# Antibody contacts with a DUF1488 protein from Derxia

The target was a DUF1488 family protein from *Derxia*, or possibly a single domain of it. The binding site spanned β-strands bearing aromatic and aliphatic side chains, their neighbouring loops, and an acidic patch at the start of a helix. The binder was an antibody Fv.

Target sequence: MERSGPLHEHWLWLRLRDASGKRVTYLIERETLIALEGAEFSDLDQAYERHTDRIETAARQRFDAAGHGDAIVLTLDDLDGIG

Starting Fv: VH: QVQLQQPGTDLVKPGASVKLSCKASGYDLTYSIVHWVKQRPGQGLEWIGNILYQLEVVNQNEKFKNKATLTVDKSSSTAYMHLSSLTSEDSAVYYCAIQDYHIFYWGQGTTLTVSS VL: DIVMTQSQKFMSTSVGDRVSVTCKASQNIRNKLAWYQQKPGQSPKALIYSATTRLSGVPDRFTGSGSGTDFTLTISDVQSEDLTEYFCEQYFGLRVTFGGGTKLEIK

Predicted structure:
Amino acid sequence: MERSGPLHEHWLWLRLRDASGKRVTYLIERETLIALEGAEFSDLDQAYERHTDRIETAARQRFDAAGHGDAIVLTLDDLDGIG
Amino acid sequence: QVQLQQPGTDLVKPGASVKLSCKASGYDLTYSIVHWVKQRPGQGLEWIGNILYQLEVVNQNEKFKNKATLTVDKSSSTAYMHLSSLTSEDSAVYYCAIQDYHIFYWGQGTTLTVSS
Amino acid sequence: DIVMTQSQKFMSTSVGDRVSVTCKASQNIRNKLAWYQQKPGQSPKALIYSATTRLSGVPDRFTGSGSGTDFTLTISDVQSEDLTEYFCEQYFGLRVTFGGGTKLEIK
């Protein structure tokens, strides 16, 4: 699994390999992580560290729905199951 | 101060290709998203696609998948859109716009005329 | 794709009036909506982002409202320079779409 830091103060990005080995890029808005964490939110990297399994699970579930070639934006609904 | 430089006009023949440029100055494009937008005379705005500058990941309107190819040159802070197999339907103003999250900075547009 | 609909293509108004331009999204886009003004021969000029936030230098007479699917740009005390075209833009996620535009004309 391949991960990198924030794209800007407003976006967290990561790259995961799917079952076929293809790399897919995912983006998460700062606002989504703030909504997920509430008062616990401090920065994008710490939010990722606290929610790594949740984020990676949501990313893999969204992969099957994605159009080819596009980056995928993960939403609060994707992370929470109920947004 | 953000400045986006686009050539003002380009005149090309049907069947040719053209590479339109959008050069930024006064702004670090690293975390930005560069959009391309088409506007035919008297018509609305039509989103062609974008490129995430740092990652070079392209998201594109399916309508333009076989028409437009989006790239960047990081050494010169320039985004490019290559348009192929030009017809009169491609005659339009083409804008680049740089998205810094909520805020979009627009170039002045390139007027492309495809004429025999 | 998210379709943005501006149901009125033209609206007649007079200087000093209050006018509202509407925009509807085909799905919930939260507050990821911008309003633009475009004069003939010019590039779009951003007025509002996040549905309600005016950009610096935009007069107080421009007000954005709404969230979710229904959005409104209200111009109070219309000035002669406001008699031009307005369109909405959704930027929910990475893909962008525009409304078809609404042209304000003198009554």

All structures and effects were computed, and none was confirmed by experiment. The prefixes H: and L: denote the heavy and light chains, numbered sequentially rather than by an antibody scheme; unprefixed residues belong to the target. Each mutant was compared with the template, the best design up to that point.

In the starting model, CDR-H2 lay across Leu7, Trp13, Leu27 and Ala71, while L:Leu94 of CDR-L3 touched Leu27, Ala71 and Val73. L:Arg30 and L:Lys32 of CDR-L1 formed salt bridges to the acidic patch, Glu29 and Glu31.

## The strand surface and its flanking loops

With leucine in place of H:Asn59, the Fv was predicted to grip the target better. The asparagine had rested against Asp70 and hydrogen-bonded to the backbone of Ala71, whereas leucine made nonpolar contact with Ala71. L:Leu94 exchanged Ala71 for Trp11, and L:Arg30 gained a salt bridge to Glu31, so the benefit may have extended beyond the mutated position. This mutant became the template.

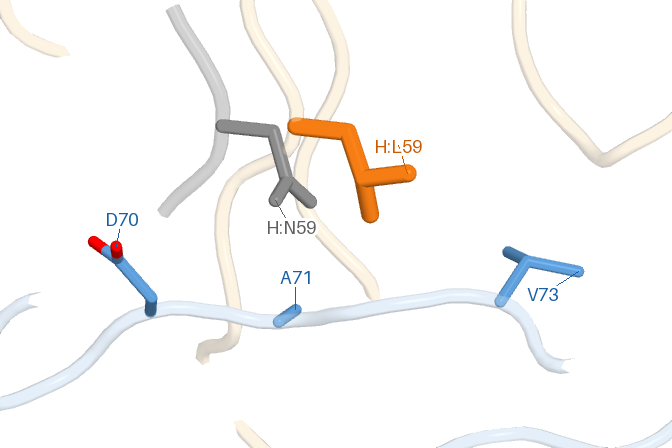
Leucine in place of H:Asn59 near Asp70, Ala71 and Val73, with the old side chain gray, the new one orange and target residues blue. These views use one predicted model apiece and draw its polar contacts as dashes; the text follows the consensus of the predictions, so the two can differ.

In terms of predicted binding, valine in place of L:Leu94 was a large step backward. Leucine had reached Trp11, Leu27 and Val73, but the mutant could not be placed reliably on the target. Valine is also hydrophobic, which suggested that length or shape mattered here.

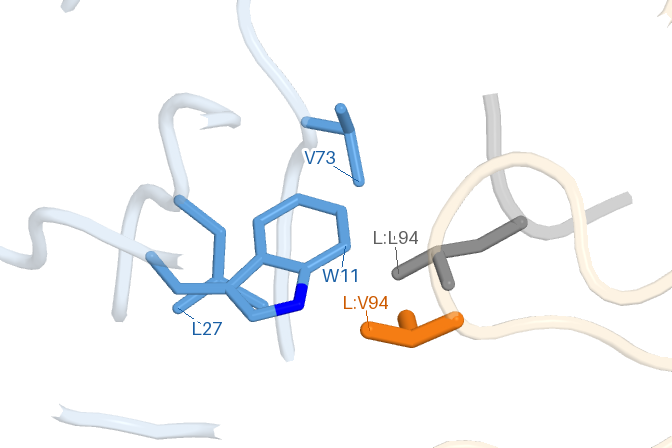
Valine in place of L:Leu94, with Trp11, Leu27 and Val73.

Asparagine in place of H:Tyr31, together with arginine in place of H:Tyr101, made the Fv bind worse in the model. H:Asn31 kept His8 but lost Leu7. H:Arg101 formed a salt bridge to Glu9 and a hydrogen bond to His10, giving up the tyrosine's hydrogen bonds to Glu29 and Glu31, while L:Leu94 lost Val73. Reduced nonpolar contact was a plausible cause, although the mutations' effects could not be separated.

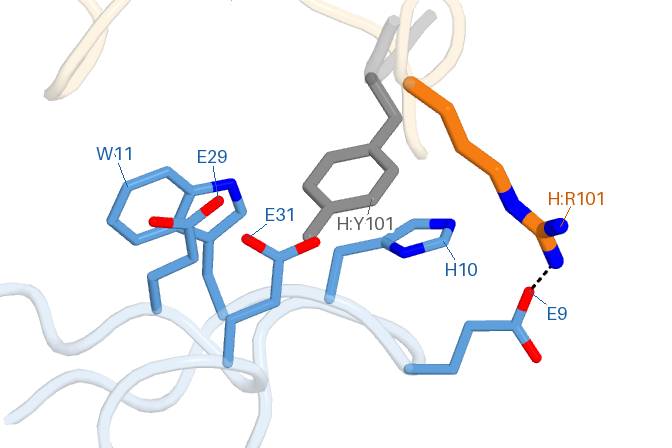
Arginine in place of H:Tyr101, with Glu9, His10, Trp11, Glu29 and Glu31.

When the Fv carried proline in place of L:Leu94, its expected affinity fell sharply. No dependable binding arrangement emerged. Proline's compact ring probably could not span Trp11, Leu27 and Val73 as leucine had, and it may also have constrained the loop.

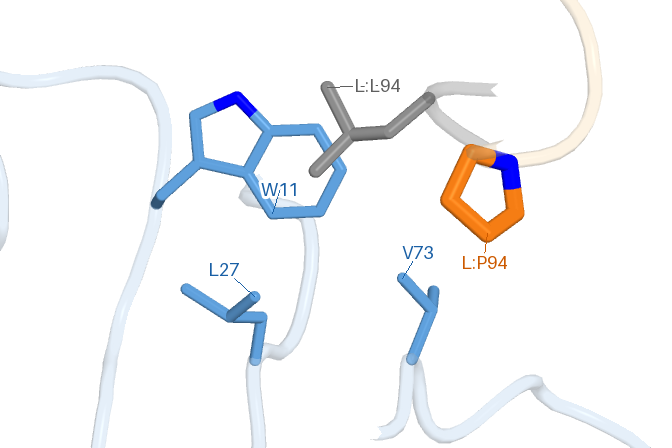
Proline in place of L:Leu94, overlaid on the template's pose, with Trp11, Leu27 and Val73.

For the mutant with valine in place of H:Leu55 and glutamate in place of L:Leu94, predicted association was strongly disfavored. The former leucine had touched Leu7 and Trp13, the latter Trp11, Leu27 and Val73, and without them the complex was poorly defined. Burying a carboxylate among nonpolar groups is costly, but the shorter heavy-chain residue could also have contributed.

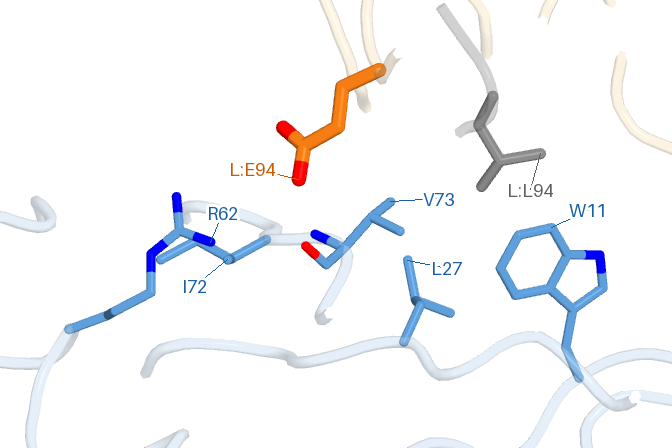
Glutamate in place of L:Leu94, overlaid on the template's pose, with Trp11, Leu27, Arg62, Ile72 and Val73.

With valine in place of H:Leu59, computed affinity held. Valine only grazed Ala71, while L:Leu94 regained that residue and released Trp11. Shortening a leucine thus seemed tolerable here, perhaps because the light chain covered the gap. The template kept H:Leu59.

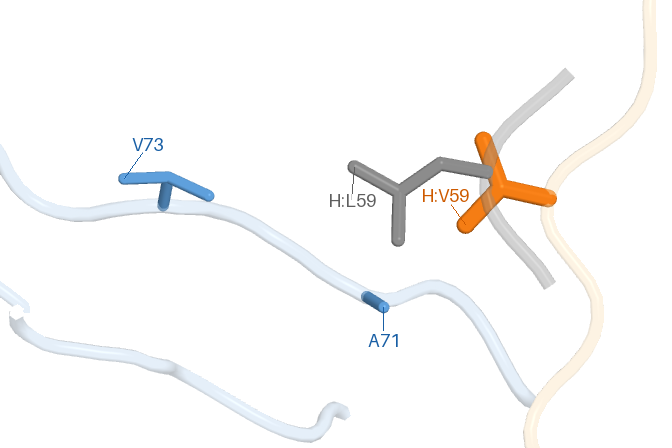
Valine in place of H:Leu59, with Ala71 and Val73.

## CDR-L3 and CDR-H2 around Ala71 and Val73

With leucine in place of L:Gly93, the Fv was predicted to hold the target more tightly. Glycine, lacking a side chain, had hardly reached Val73; leucine lay against both Val73 and Thr75. It probably extended the hydrophobic contact beside L:Leu94, and it was carried forward.

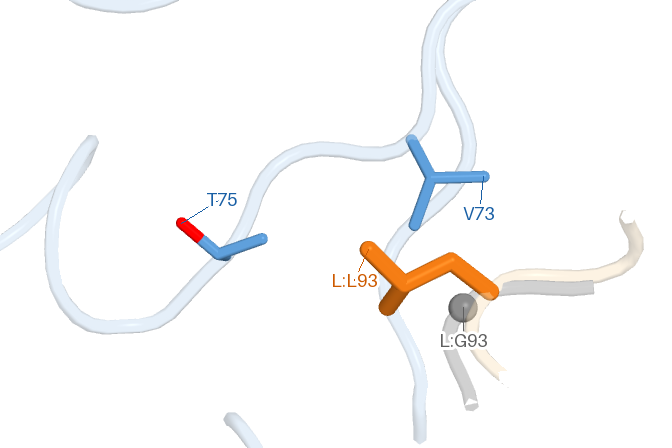
Leucine in place of L:Gly93, with Val73 and Thr75.

For modelled binding, arginine in place of H:Gln54 combined with valine in place of L:Leu93 was a major setback. In the template, the glutamine had contacted Leu7, and the leucine Val73 and Thr75. The mutant had no trustworthy docked structure, leaving open whether the added charge, the shorter side chain or both were responsible.

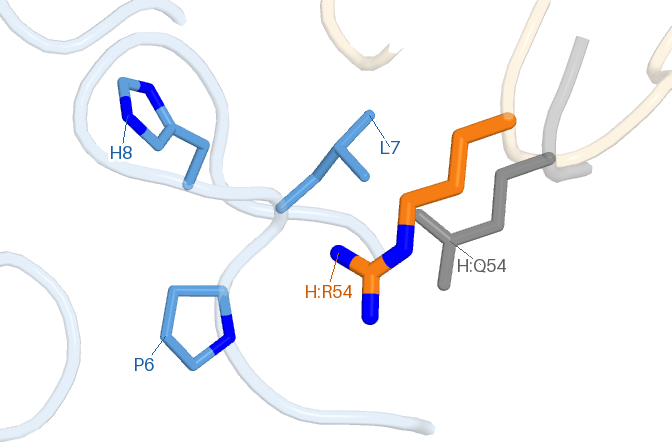
Arginine in place of H:Gln54, with Pro6, Leu7 and His8.

Asparagine in place of H:Leu59, paired with valine in place of L:Leu93, made predicted binding far weaker. The leucines had covered Ala71, Val73 and Thr75, and the mutant's position on the target was uncertain. Because the starting Fv had docked with H:Asn59, suspicion fell on L:Val93, which the preceding mutant shared, but it was never tested alone.

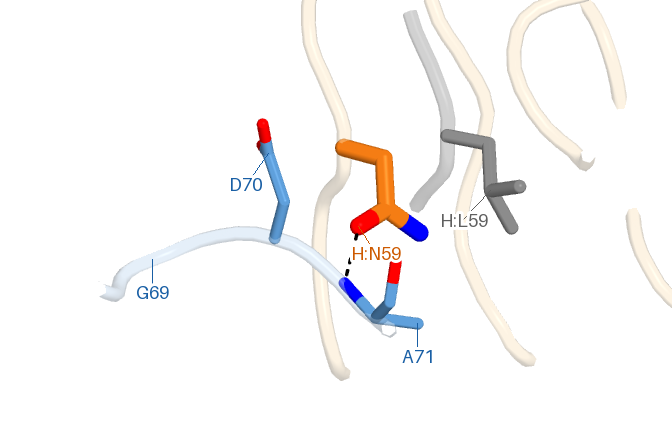
Asparagine in place of H:Leu59, with Gly69, Asp70 and Ala71.

When the Fv carried alanine in place of H:Val57 and threonine in place of H:Val58, its expected affinity rose. The pose shifted, with H:Ala57 retaining the contacts to Thr25 and Ala71. H:Val58 had only brushed Ala71, whereas H:Thr58 formed backbone-to-backbone hydrogen bonds with Gly69 and Ala71. H:Leu55 gained contact with Arg15, and H:Tyr101 lost its hydrogen bond to Glu31. The smaller alanine may have let the main chains approach, though neither mutation could be credited individually. Both entered the template.

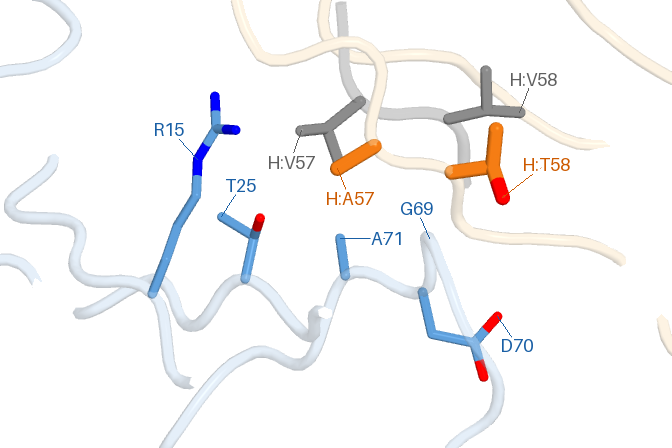
Alanine in place of H:Val57 and threonine in place of H:Val58, with Arg15, Thr25, Gly69, Asp70 and Ala71.

For the mutant with phenylalanine in place of H:Leu59 and valine in place of L:Leu94, computed association was heavily disfavored. The leucines had contacted Ala71, Trp11 and Val73, but no convincing complex was obtained after their replacement. L:Val94 alone had done similar damage on an earlier template, so this result said little about phenylalanine.

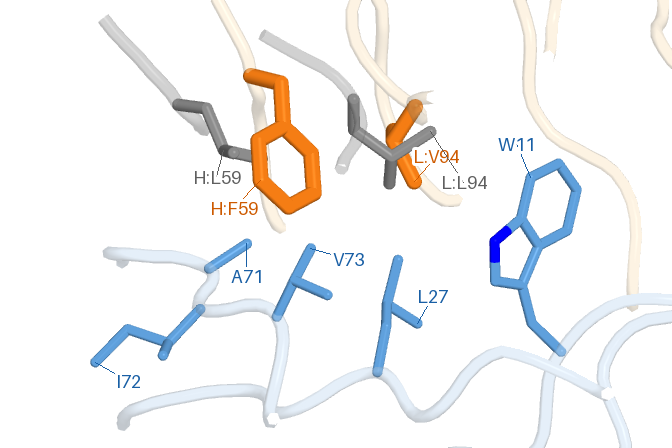
Phenylalanine in place of H:Leu59 and valine in place of L:Leu94, with Trp11, Leu27, Ala71, Ile72 and Val73.

## The surface near Leu7, Trp13 and Leu27

As a result of asparagine in place of H:Leu55, predicted affinity decreased. Asparagine preserved the contact with Trp13 and the backbone hydrogen bond to Arg15, but lost the packing against Leu7 and Arg15. H:Gln54 gained a hydrogen bond to Trp13, while L:Arg30 lost packing against Glu31. Since the two side chains are similar in size, the position appeared to favor hydrophobicity.

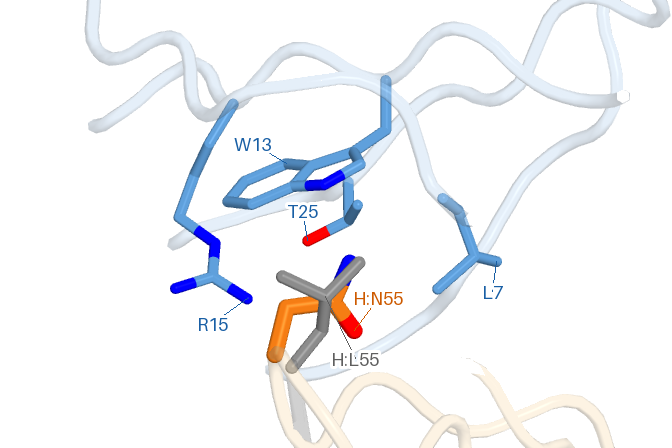
Asparagine in place of H:Leu55, with Leu7, Trp13, Arg15 and Thr25.

With glutamate in place of H:Gln54, the Fv was predicted to grip about as well as the template. By this stage the glutamine only skimmed Arg15, and glutamate made no persistent contact. The charge presumably remained in solvent, and the mutation was not kept.

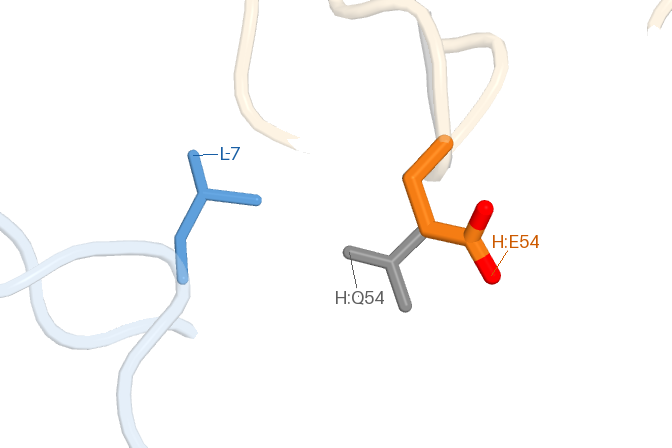
Glutamate in place of H:Gln54, with Leu7.

In modelled binding, phenylalanine in place of H:Leu52 together with isoleucine in place of L:Leu93 was a large loss. The leucines had sat against Leu27 and Val73, respectively, and the mutant found no well-supported orientation. Both replacements were hydrophobic, so ring bulk or β-branching may have spoiled the fit.

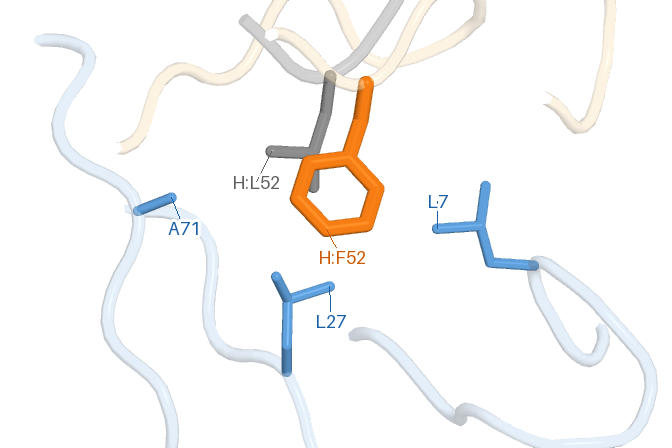
Phenylalanine in place of H:Leu52, with Leu7, Leu27 and Ala71.

## The acidic patch and the rim

Lysine in place of H:Tyr101 made the Fv bind no differently in the prediction. Lysine kept the contact with His10 but not the hydrogen bond to Glu29. L:Leu93 gained contact with Glu29, while L:Arg30 lost its salt bridge to Glu31 and L:Lys32 lost those to Glu29 and Glu31. These polar interactions therefore seemed either modest in value or replaceable. The tyrosine was retained.

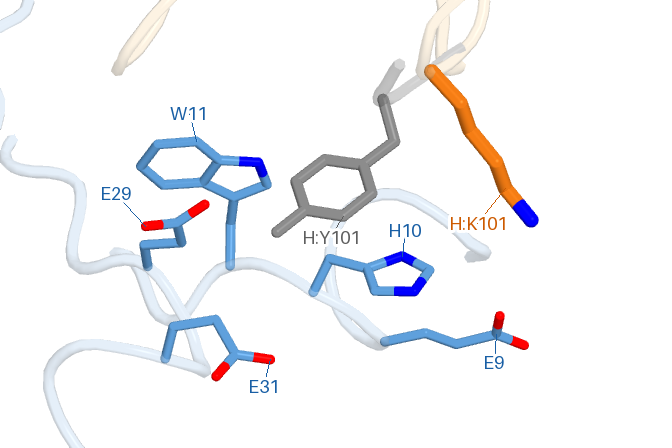
Lysine in place of H:Tyr101, with Glu9, His10, Trp11, Glu29 and Glu31.

When the Fv carried tryptophan in place of H:Tyr31, its expected affinity held steady. Tyrosine had touched Leu7 and His8; tryptophan reached Ser4, Gly5, Leu7 and Trp13, with a main-chain hydrogen bond to Leu7. The wider contact did not explain the unchanged outcome, and the template stood.

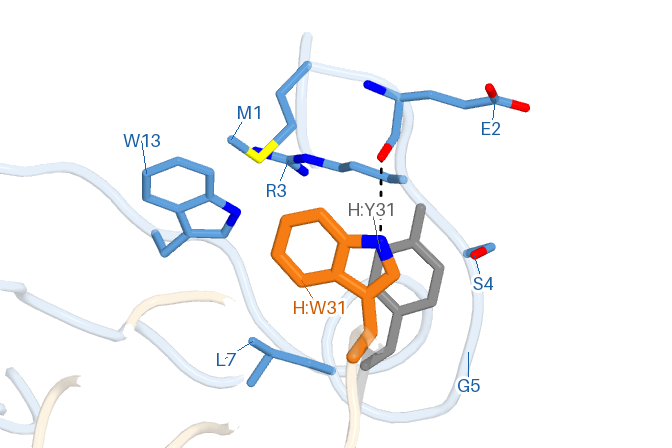
Tryptophan in place of H:Tyr31, with the target's N-terminal residues Met1 to Gly5, Leu7 and Trp13.

For the mutant with aspartate in place of H:Glu56, predicted association was on par with the template. Glutamate had made only marginal contact with Arg23 and Gly69, and aspartate gained a backbone hydrogen bond to Arg23. Such a peripheral bond may have offered little advantage over hydration, and the mutation was not adopted.

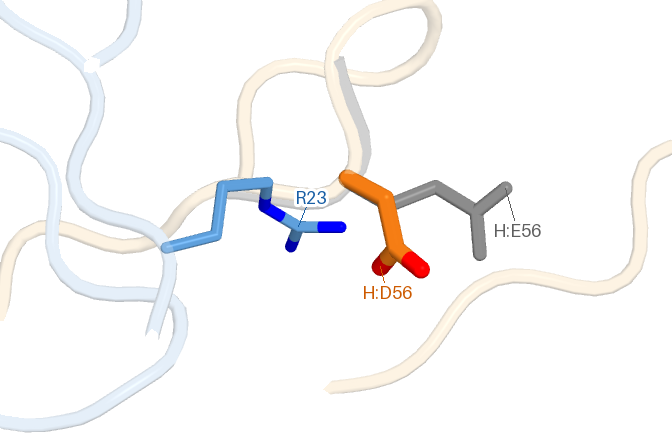
Aspartate in place of H:Glu56, with Arg23.

## Requirements of the site

The best design combined H:Ala57, H:Thr58, H:Leu59 and L:Leu93. It was predicted to bind far better than the starting Fv, with moderate confidence in the modelled interface.

Final Fv: VH: QVQLQQPGTDLVKPGASVKLSCKASGYDLTYSIVHWVKQRPGQGLEWIGNILYQLEATLQNEKFKNKATLTVDKSSSTAYMHLSSLTSEDSAVYYCAIQDYHIFYWGQGTTLTVSS VL: DIVMTQSQKFMSTSVGDRVSVTCKASQNIRNKLAWYQQKPGQSPKALIYSATTRLSGVPDRFTGSGSGTDFTLTISDVQSEDLTEYFCEQYFLLRVTFGGGTKLEIK

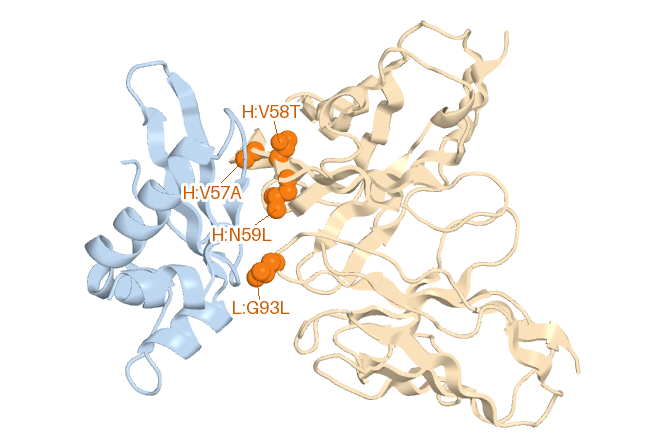
The final complex, with the target pale blue, the binder pale orange and side chains differing from the start as orange spheres.

The predictions favored a hydrophobic surface built largely from leucines: L:Leu94 against Trp11 and Val73, L:Leu93 against Val73, and H:Leu55 against Leu7, Trp13 and Arg15. H:Leu52 covered Leu27, although its importance was not isolated. Near Ala71, they favored an aliphatic residue at H:59, either leucine or valine, and the H:Ala57 and H:Thr58 pair, which accompanied main-chain bonding to Gly69 and Ala71.

The rim was more permissive, accepting tyrosine or tryptophan at H:31, glutamine or glutamate at H:54, either acidic residue at H:56, and tyrosine or lysine at H:101. Basic CDR-L1 residues complemented Glu29 and Glu31, but several of their salt bridges could be lost without predicted cost.

The clearest substitutions to avoid were valine or proline at L:94 and asparagine at H:55. Glutamate at L:94 and β-branched residues at L:93 also warranted caution, though they were seen only alongside other mutations. Across the central surface, the predictions favored side chains with leucine's reach and shape as well as its hydrophobicity.